# A nanobody against a Campylobacter RelE family toxin

The starting design is a 121-residue nanobody (VHH) modelled against a type II toxin-antitoxin system RelE family toxin from Campylobacter sp. Structures and outcomes alike come from computer prediction, with nothing measured in an assay.

Target: MKTTINNRADKHLEKLLKGDPKSALKIKIFLNEVLATAQNPLELSNCRKVMGATDNRWRWRVGQYRIIGIITNSNEIQILSIIEIDKKDDNTYNK

Starting design: QVQLVESGGGMVQPGGSLRLSCAASGFTIDDYFMSWVRRAPGKGPEWVSYIYGSIGVIDYADSVKGRFTISRDNAKNTLYLQMNSLKPEDTALYYCARRDIRRGGNAFDIWGQGTQVTVSS

In silico complex, binder last:
């Protein structure tokens, strides 16, 4: 399943690299080596469906962060946001 | 000295269970993608499962999902594969293997010698 990352999430990851480089590296490894290569990315052990969403929305837990994505009409994963579990991201869920 | 040693293989009837172990030395298993790979008679290698302990992620091949469980014990530096509901098509030589993504390679760099699993009626 093909995986892409939107500009907002990509910029957040760039900021995270400066502020929390250890977590940013884990997220990069997850995106590039786990998610992008997974046979069944929605069946990964760290994956859950986001209930109540108006789209086909899923999340993957990486350390203290959640990676939020959707399954597009072309059956691809689009990464929308990165959320710290102990903090609210003001705009992540409203997109 | 980096080494992987598998054990726990044997003969079992269909529907039976086995638990494979892979003792690692010379490195910490949680720092790497640790995988089980199997080679059936006359066939090429087939990836079975991996665990990447640094992130806490596990994945399985569709052919074993729901029947096999990968795990590890960090205190013993040992990887496990619990195999339940075994089928004749699970007959293979089972290897544990390490992948080091930090070197830029995507191939397994360390393999064990394998342990034989035979499922027959």
């Amino acid at each position: 399943m093909k995986t892409t990352i939107n500009n907002r999430a990509d910029k957040h990851l760039e900021k995270l690299l400066k502020g929390d480089p250890k977590s940013a590296l884990k997220i990069k490894i997850f995106l590039n080596e786990v998610l992008a290569t997974a046979q069944n990315p929605l069946e990964l052990s760290n994956c859950r469906k986001v209930m109540g969403a108006t789209d086909n929305r899923w999340r993957w837990r990486v350390g203290q962060y959640r990676i939020i994505g959707i399954i597009t009409n072309s059956n691809e994963i689009q990464i929308l946001s990165i959320i710290e579990i102990d903090k609210k991201d003001d705009n992540t869920y409203n997109k | 000295q980096v080494q992987l040693v598998e054990s726990g293989g044997g003969m079992v009837q269909p529907g039976g269970s086995l638990r494979l172990s892979c003792a690692a030395s010379g490195f910490t298993i949680d720092d790497y993608f640790m995988s089980w790979v199997r080679r059936a008679p006359g066939k090429g290698p087939e990836w079975v499962s991996y665990i990447y302990g640094s992130i806490g992620v596990i994945d399985y091949a569709d052919s074993v999902k729901g029947r096999f469980t990968i795990s590890r014990d960090n205190a013993k530096n040992t990887l496990y594969l619990q195999m339940n509901s075994l089928k004749p098509e699970d007959t293979a030589l089972y290897y544990c293997a390490r992948r080091d993504i930090r070197r830029g390679g995507n191939a397994f760099d360390i393999w064990g010698q394998g342990t034989q699993v035979t499922v027959s009626s």

Numbering is sequential along each chain, and all mutations are in the binder. Its F33, Y52, I55, V57 and I101 cover a target helix bearing I29, F30 and V34, while its R99 forms a salt bridge with target E33. Along a neighbouring target loop, binder I58 hydrogen-bonds to S45, binder D62 to N40, and binder K65 pairs with E43. The best design so far is called the incumbent.

## 1. S54M

Q: S54 in CDR2 grazes target K26. Could you tell me whether S54M improves predicted affinity?

A: Yes, and this design becomes the incumbent. Methionine packs against target K26, probably by reaching the lysine's hydrocarbon stem.

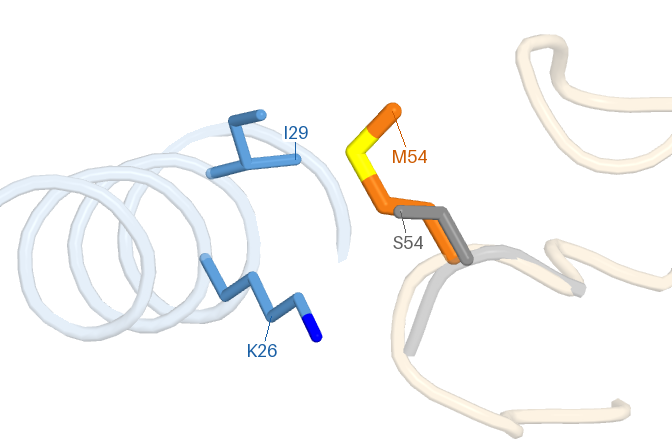
S54M beside target K26 and I29, with the old side chain gray, the new one orange and target residues blue. Only one of the repeated predictions is pictured each time, with dashes for its possible hydrogen bonds; the discussion ignores those that don't recur across predictions.

## 2. Y50E

Q: Y50 in CDR2 brushes target V34 and L44. Following Y50E, how does the design compare with the incumbent?

A: It is predicted to bind far worse, with no reliable placement on the target. A charge beside these hydrophobic residues is probably costly.

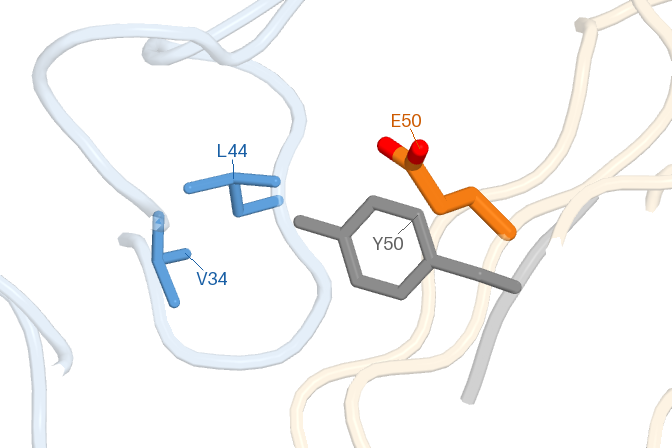
Y50E with target V34 and L44.

## 3. I55D

Q: I55 in CDR2 rests against target K26, F30 and V62. What is the verdict on I55D: tighter, looser or the same?

A: Far looser in the prediction, and the pose is uncertain. Aspartate likely suits this largely nonpolar patch poorly.

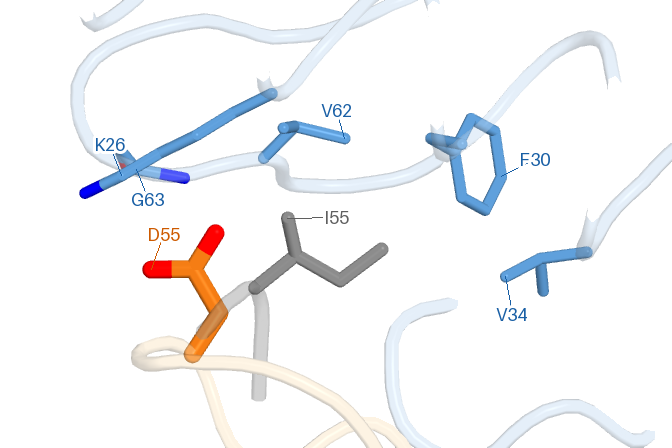
I55D overlaid on the earlier design's pose, near target K26, F30 and V62.

## 4. F33M and D59I

Q: F33 in CDR1 contacts target E33 and V34, and D59 in CDR2 contacts target L44. Tighter or looser after F33M with D59I?

A: Much looser, as modelled. No dependable pose emerges, and the two mutations' effects cannot be separated.

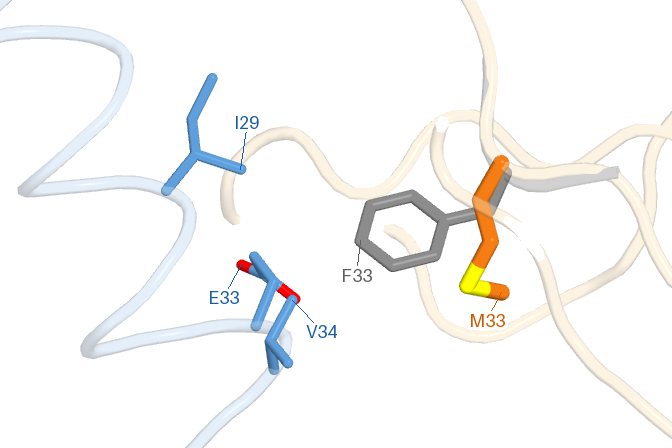
F33M overlaid on the earlier design's pose, near target I29, E33 and V34.

## 5. Y50R and I101L

Q: Y50 skims target V34 and L44, while I101 in CDR3 meets target I29 and E33. If we swap in Y50R and I101L, does the binder hold on differently?

A: Yes, its predicted hold is far weaker and its position unclear. Charge at position 50 may again be unwelcome, though I101L could contribute.

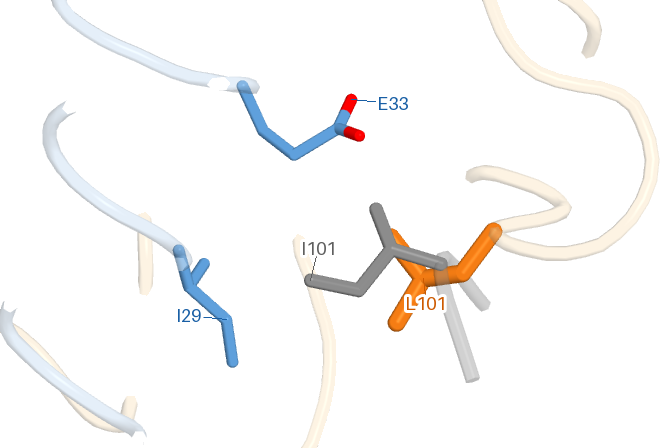
I101L with target I29 and E33.

## 6. Y50W and V57L

Q: V57 in CDR2 nestles against target V34, L44 and N46, and Y50 grazes the first two. What affinity change is expected for Y50W with V57L?

A: A large decrease, with no trustworthy pose. Both residues stay hydrophobic, so size or shape may be the trouble at either position.

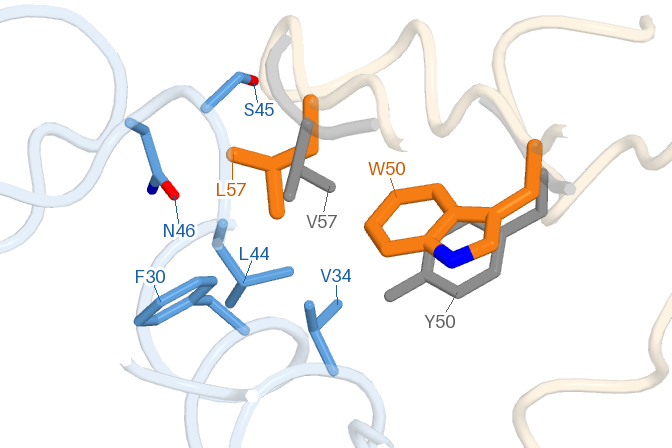
V57L and Y50W with target F30, V34, L44 and N46.

## 7. F33P and M54G

Q: F33 lies against target E33 and V34, and M54 against target K26. Would you say F33P with M54G improves affinity?

A: No, predicted affinity drops steeply, leaving the pose unresolved. Both mutations remove packing surface and could alter loop shape, so either may be responsible.

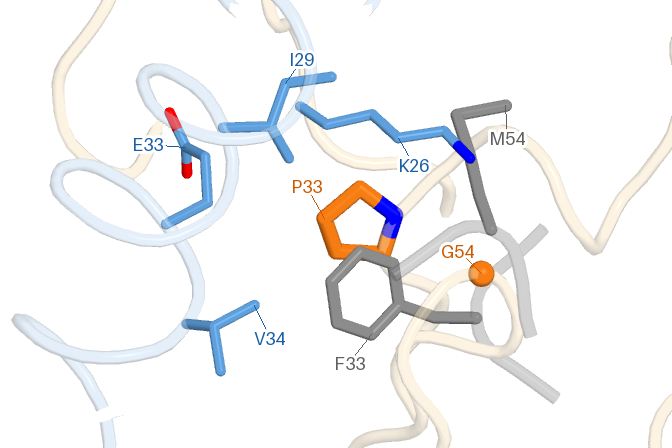
F33P and M54G with target K26, I29, E33 and V34.

## 8. F33N

Q: Following F33N, which replaces the ring against target E33 and V34, how does the design compare with the incumbent?

A: It is predicted to bind worse. N33 makes no lasting contact. Binder Y52 gains target V34 and binder V57 gains target F30, but the R99 salt bridge goes, I55 leaves target V62 and I101 leaves target I29. The ring probably helps seat its neighbours.

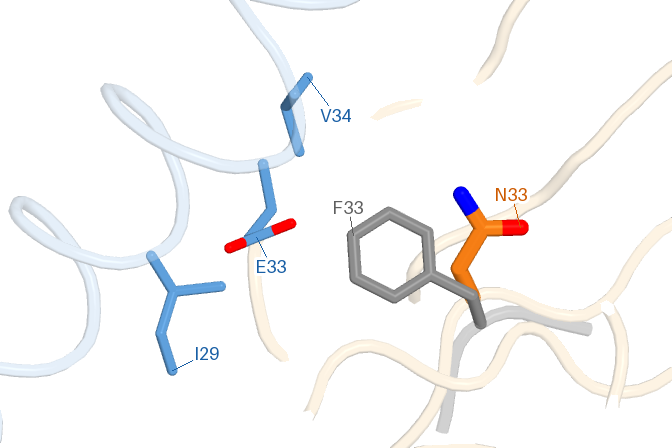
F33N with target I29, E33 and V34.

## 9. D59E

Q: D59 leans on target L44. What is the verdict on D59E: tighter, looser or the same?

A: Tighter, as predicted, so D59E joins S54M in the incumbent. E59 packs against target A38, Q39 and L44 and hydrogen-bonds to the backbone of target Q39 and N40. The extra methylene apparently brings the carboxylate within reach of that loop.

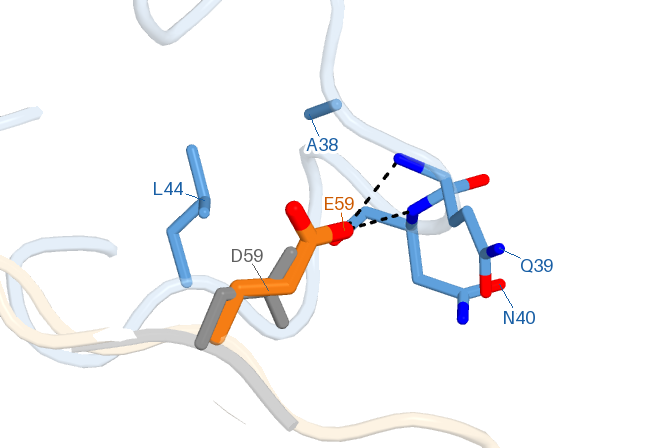
D59E with target A38, Q39, N40 and L44.

## 10. Y52M

Q: Y52 in CDR2 sits on target I29. Tighter or looser after Y52M?

A: Looser, by the prediction. M52 contacts target V34 instead. Target E33 gains packing from binder R103 but loses its salt bridge with R99 and its contact with I101. The tyrosine may help keep CDR3 aligned on the helix.

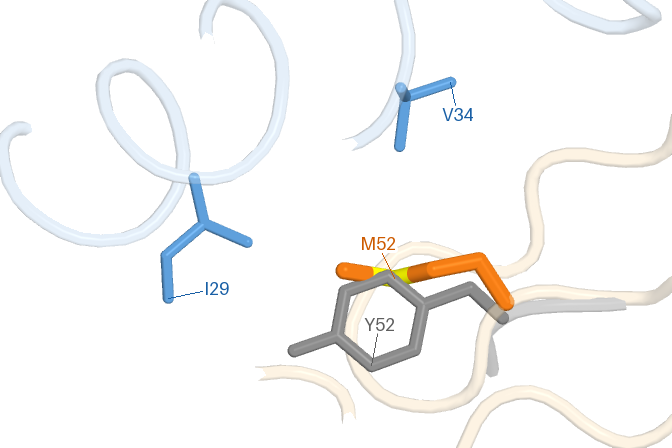
Y52M with target I29 and V34.

## 11. Y50T

Q: Y50 makes only glancing contact with target V34 and L44. If we swap in Y50T, does the hold change?

A: Yes, the modelled hold weakens. T50 has no consistent contact, Y52 moves from target I29 to V34, I55 loses target V62, and V57 loses target V34. The tyrosine seems to brace the surrounding binder residues.

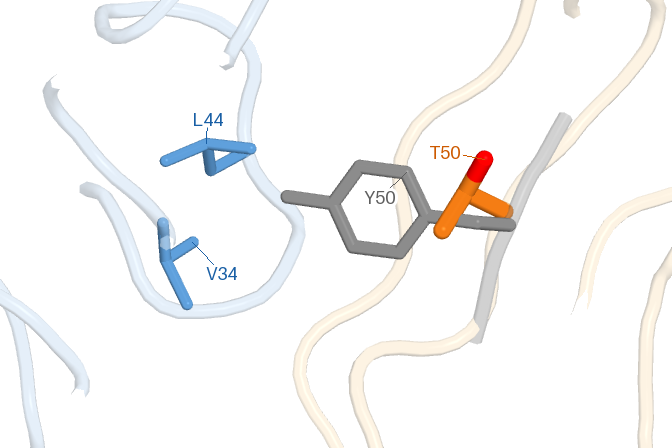
Y50T with target V34 and L44.

## 12. I55Y and I58W

Q: I55 contacts target K26, I29, F30 and V62, and I58 in CDR2 bonds through its backbone to target S45. What affinity change is expected for I55Y with I58W?

A: A large decrease, with no convincing placement. Either bulky ring might crowd the interface.

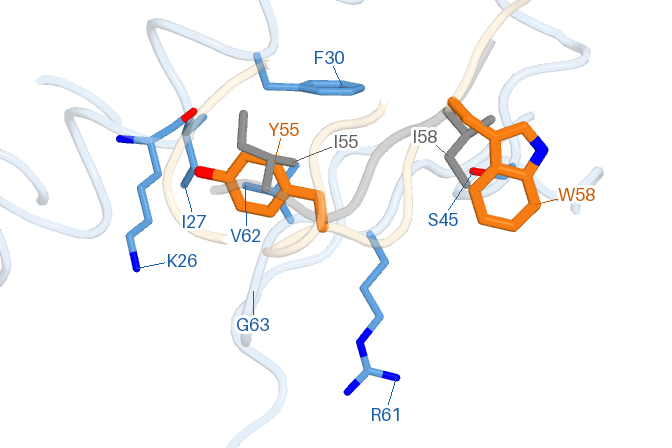
I55Y and I58W with target K26, F30, S45 and V62.

## 13. I58T

Q: I58 holds target S45 through backbone hydrogen bonds. Could you tell me whether I58T improves affinity?

A: No, predicted affinity is about steady, and the incumbent keeps I58. Threonine preserves those bonds and adds another to target S45, while binder I55 loses target I29. The backbone probably does most of the work here.

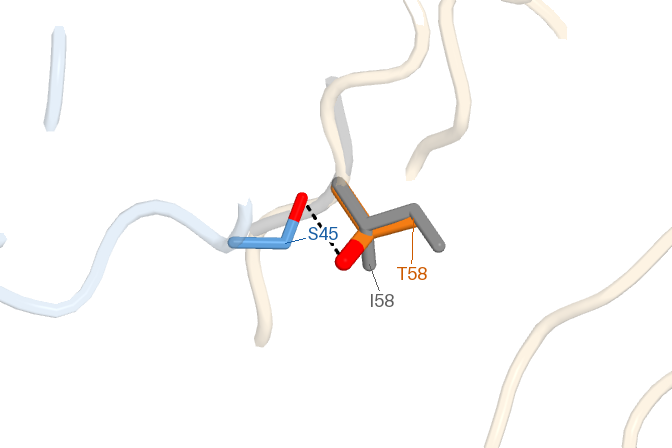
I58T with target S45.

## 14. Y50N

Q: Y50 lightly touches target V34 and L44. Following Y50N, how does the design compare with the incumbent?

A: Its predicted binding is worse. N50 finds no stable contact, and binder Y52, I55 and V57 change contacts just as with threonine, again suggesting a supporting role for tyrosine.

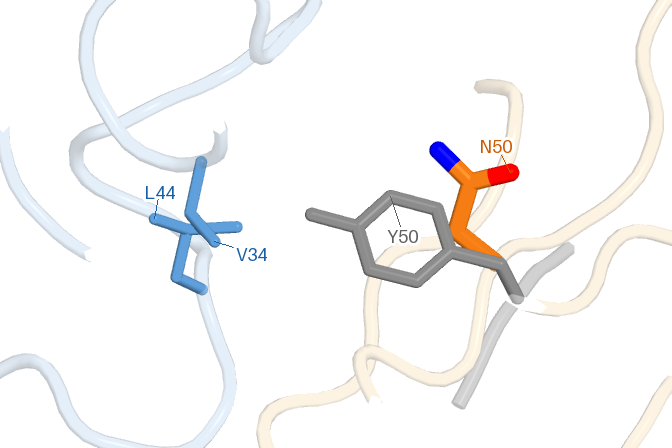
Y50N with target V34 and L44.

## 15. G56D and N106R

Q: G56 in CDR2 grazes target S45, and N106 in CDR3 has no regular target partner. What is the verdict on G56D with N106R?

A: Tighter in the prediction, and both enter the incumbent. R106 packs against target T37, D56 brushes target S45 and N46, and I55 loses target I29. Arginine's reach may help, but neither mutation is tested alone.

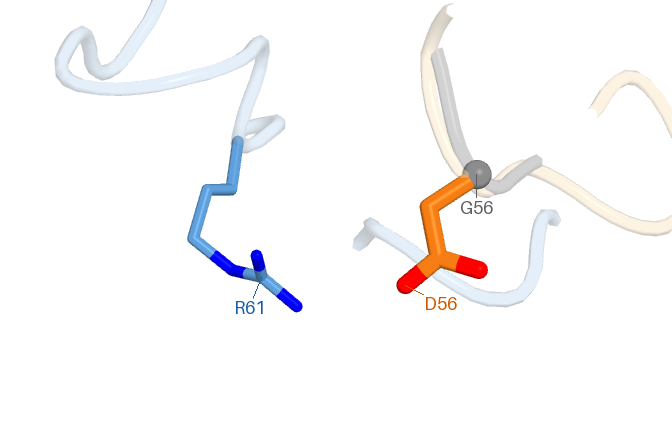
G56D with target R61.

## 16. E59T

Q: E59 contacts target A38, Q39 and L44 and bonds to the backbone of target Q39 and N40. Tighter or looser after E59T?

A: Far looser, as computed, so E59 stays. T59 retains only target L44. Binder I58 also stops packing against target S45, as does K65 against target E43. Threonine is presumably too short to reach the loop's backbone.

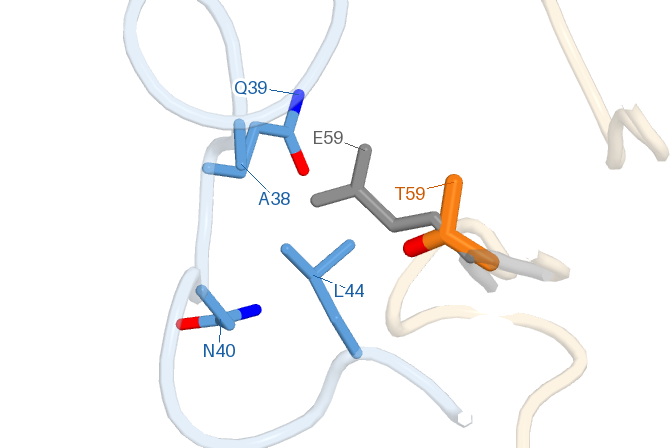
E59T with target A38, Q39, N40 and L44.

## What this target wants

The best design carries S54M, G56D, D59E and N106R, and is predicted to bind far better than the start, with a confidently modelled interface.

Final design: QVQLVESGGGMVQPGGSLRLSCAASGFTIDDYFMSWVRRAPGKGPEWVSYIYGMIDVIEYADSVKGRFTISRDNAKNTLYLQMNSLKPEDTALYYCARRDIRRGGRAFDIWGQGTQVTVSS

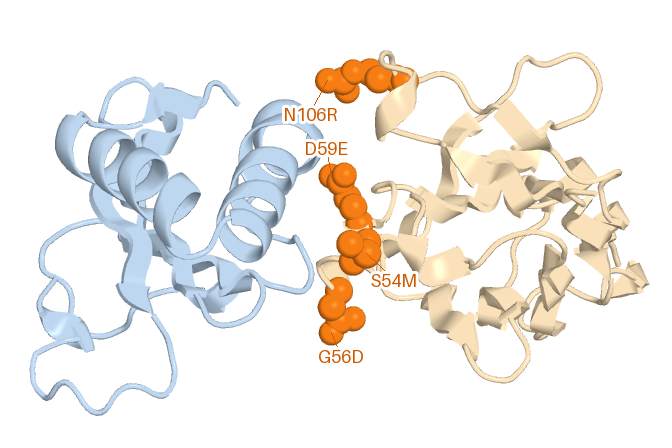
The final complex, with the target pale blue, the binder pale orange and side chains that differ from the start as orange spheres.

The predictions favor a closely fitted hydrophobic face over target I29, F30, V34, L44 and V62. The binder supplies aromatic F33 and Y52 and branched I55, V57 and I101, apparently braced by Y50. Methionine is favored over serine at binder position 54, although its packing against target K26 is not among the final design's main contacts.

Around that face, they favor polar side chains with reach: binder E59 for the backbone of target Q39 and N40, and binder R99 and K65 for salt bridges to target E33 and E43. Binder position 58 bonds to target S45 through its backbone and accepts isoleucine or threonine. Binder D56 and R106 are supported only as a pair.

In the binder, the predictions argue against acidic residues at 50 or 55, giving up the rings at 33, 50 or 52, and shortening E59. Added bulk in CDR2, as in Y50W with V57L or I55Y with I58W, also fares poorly, though that evidence comes only from paired mutations.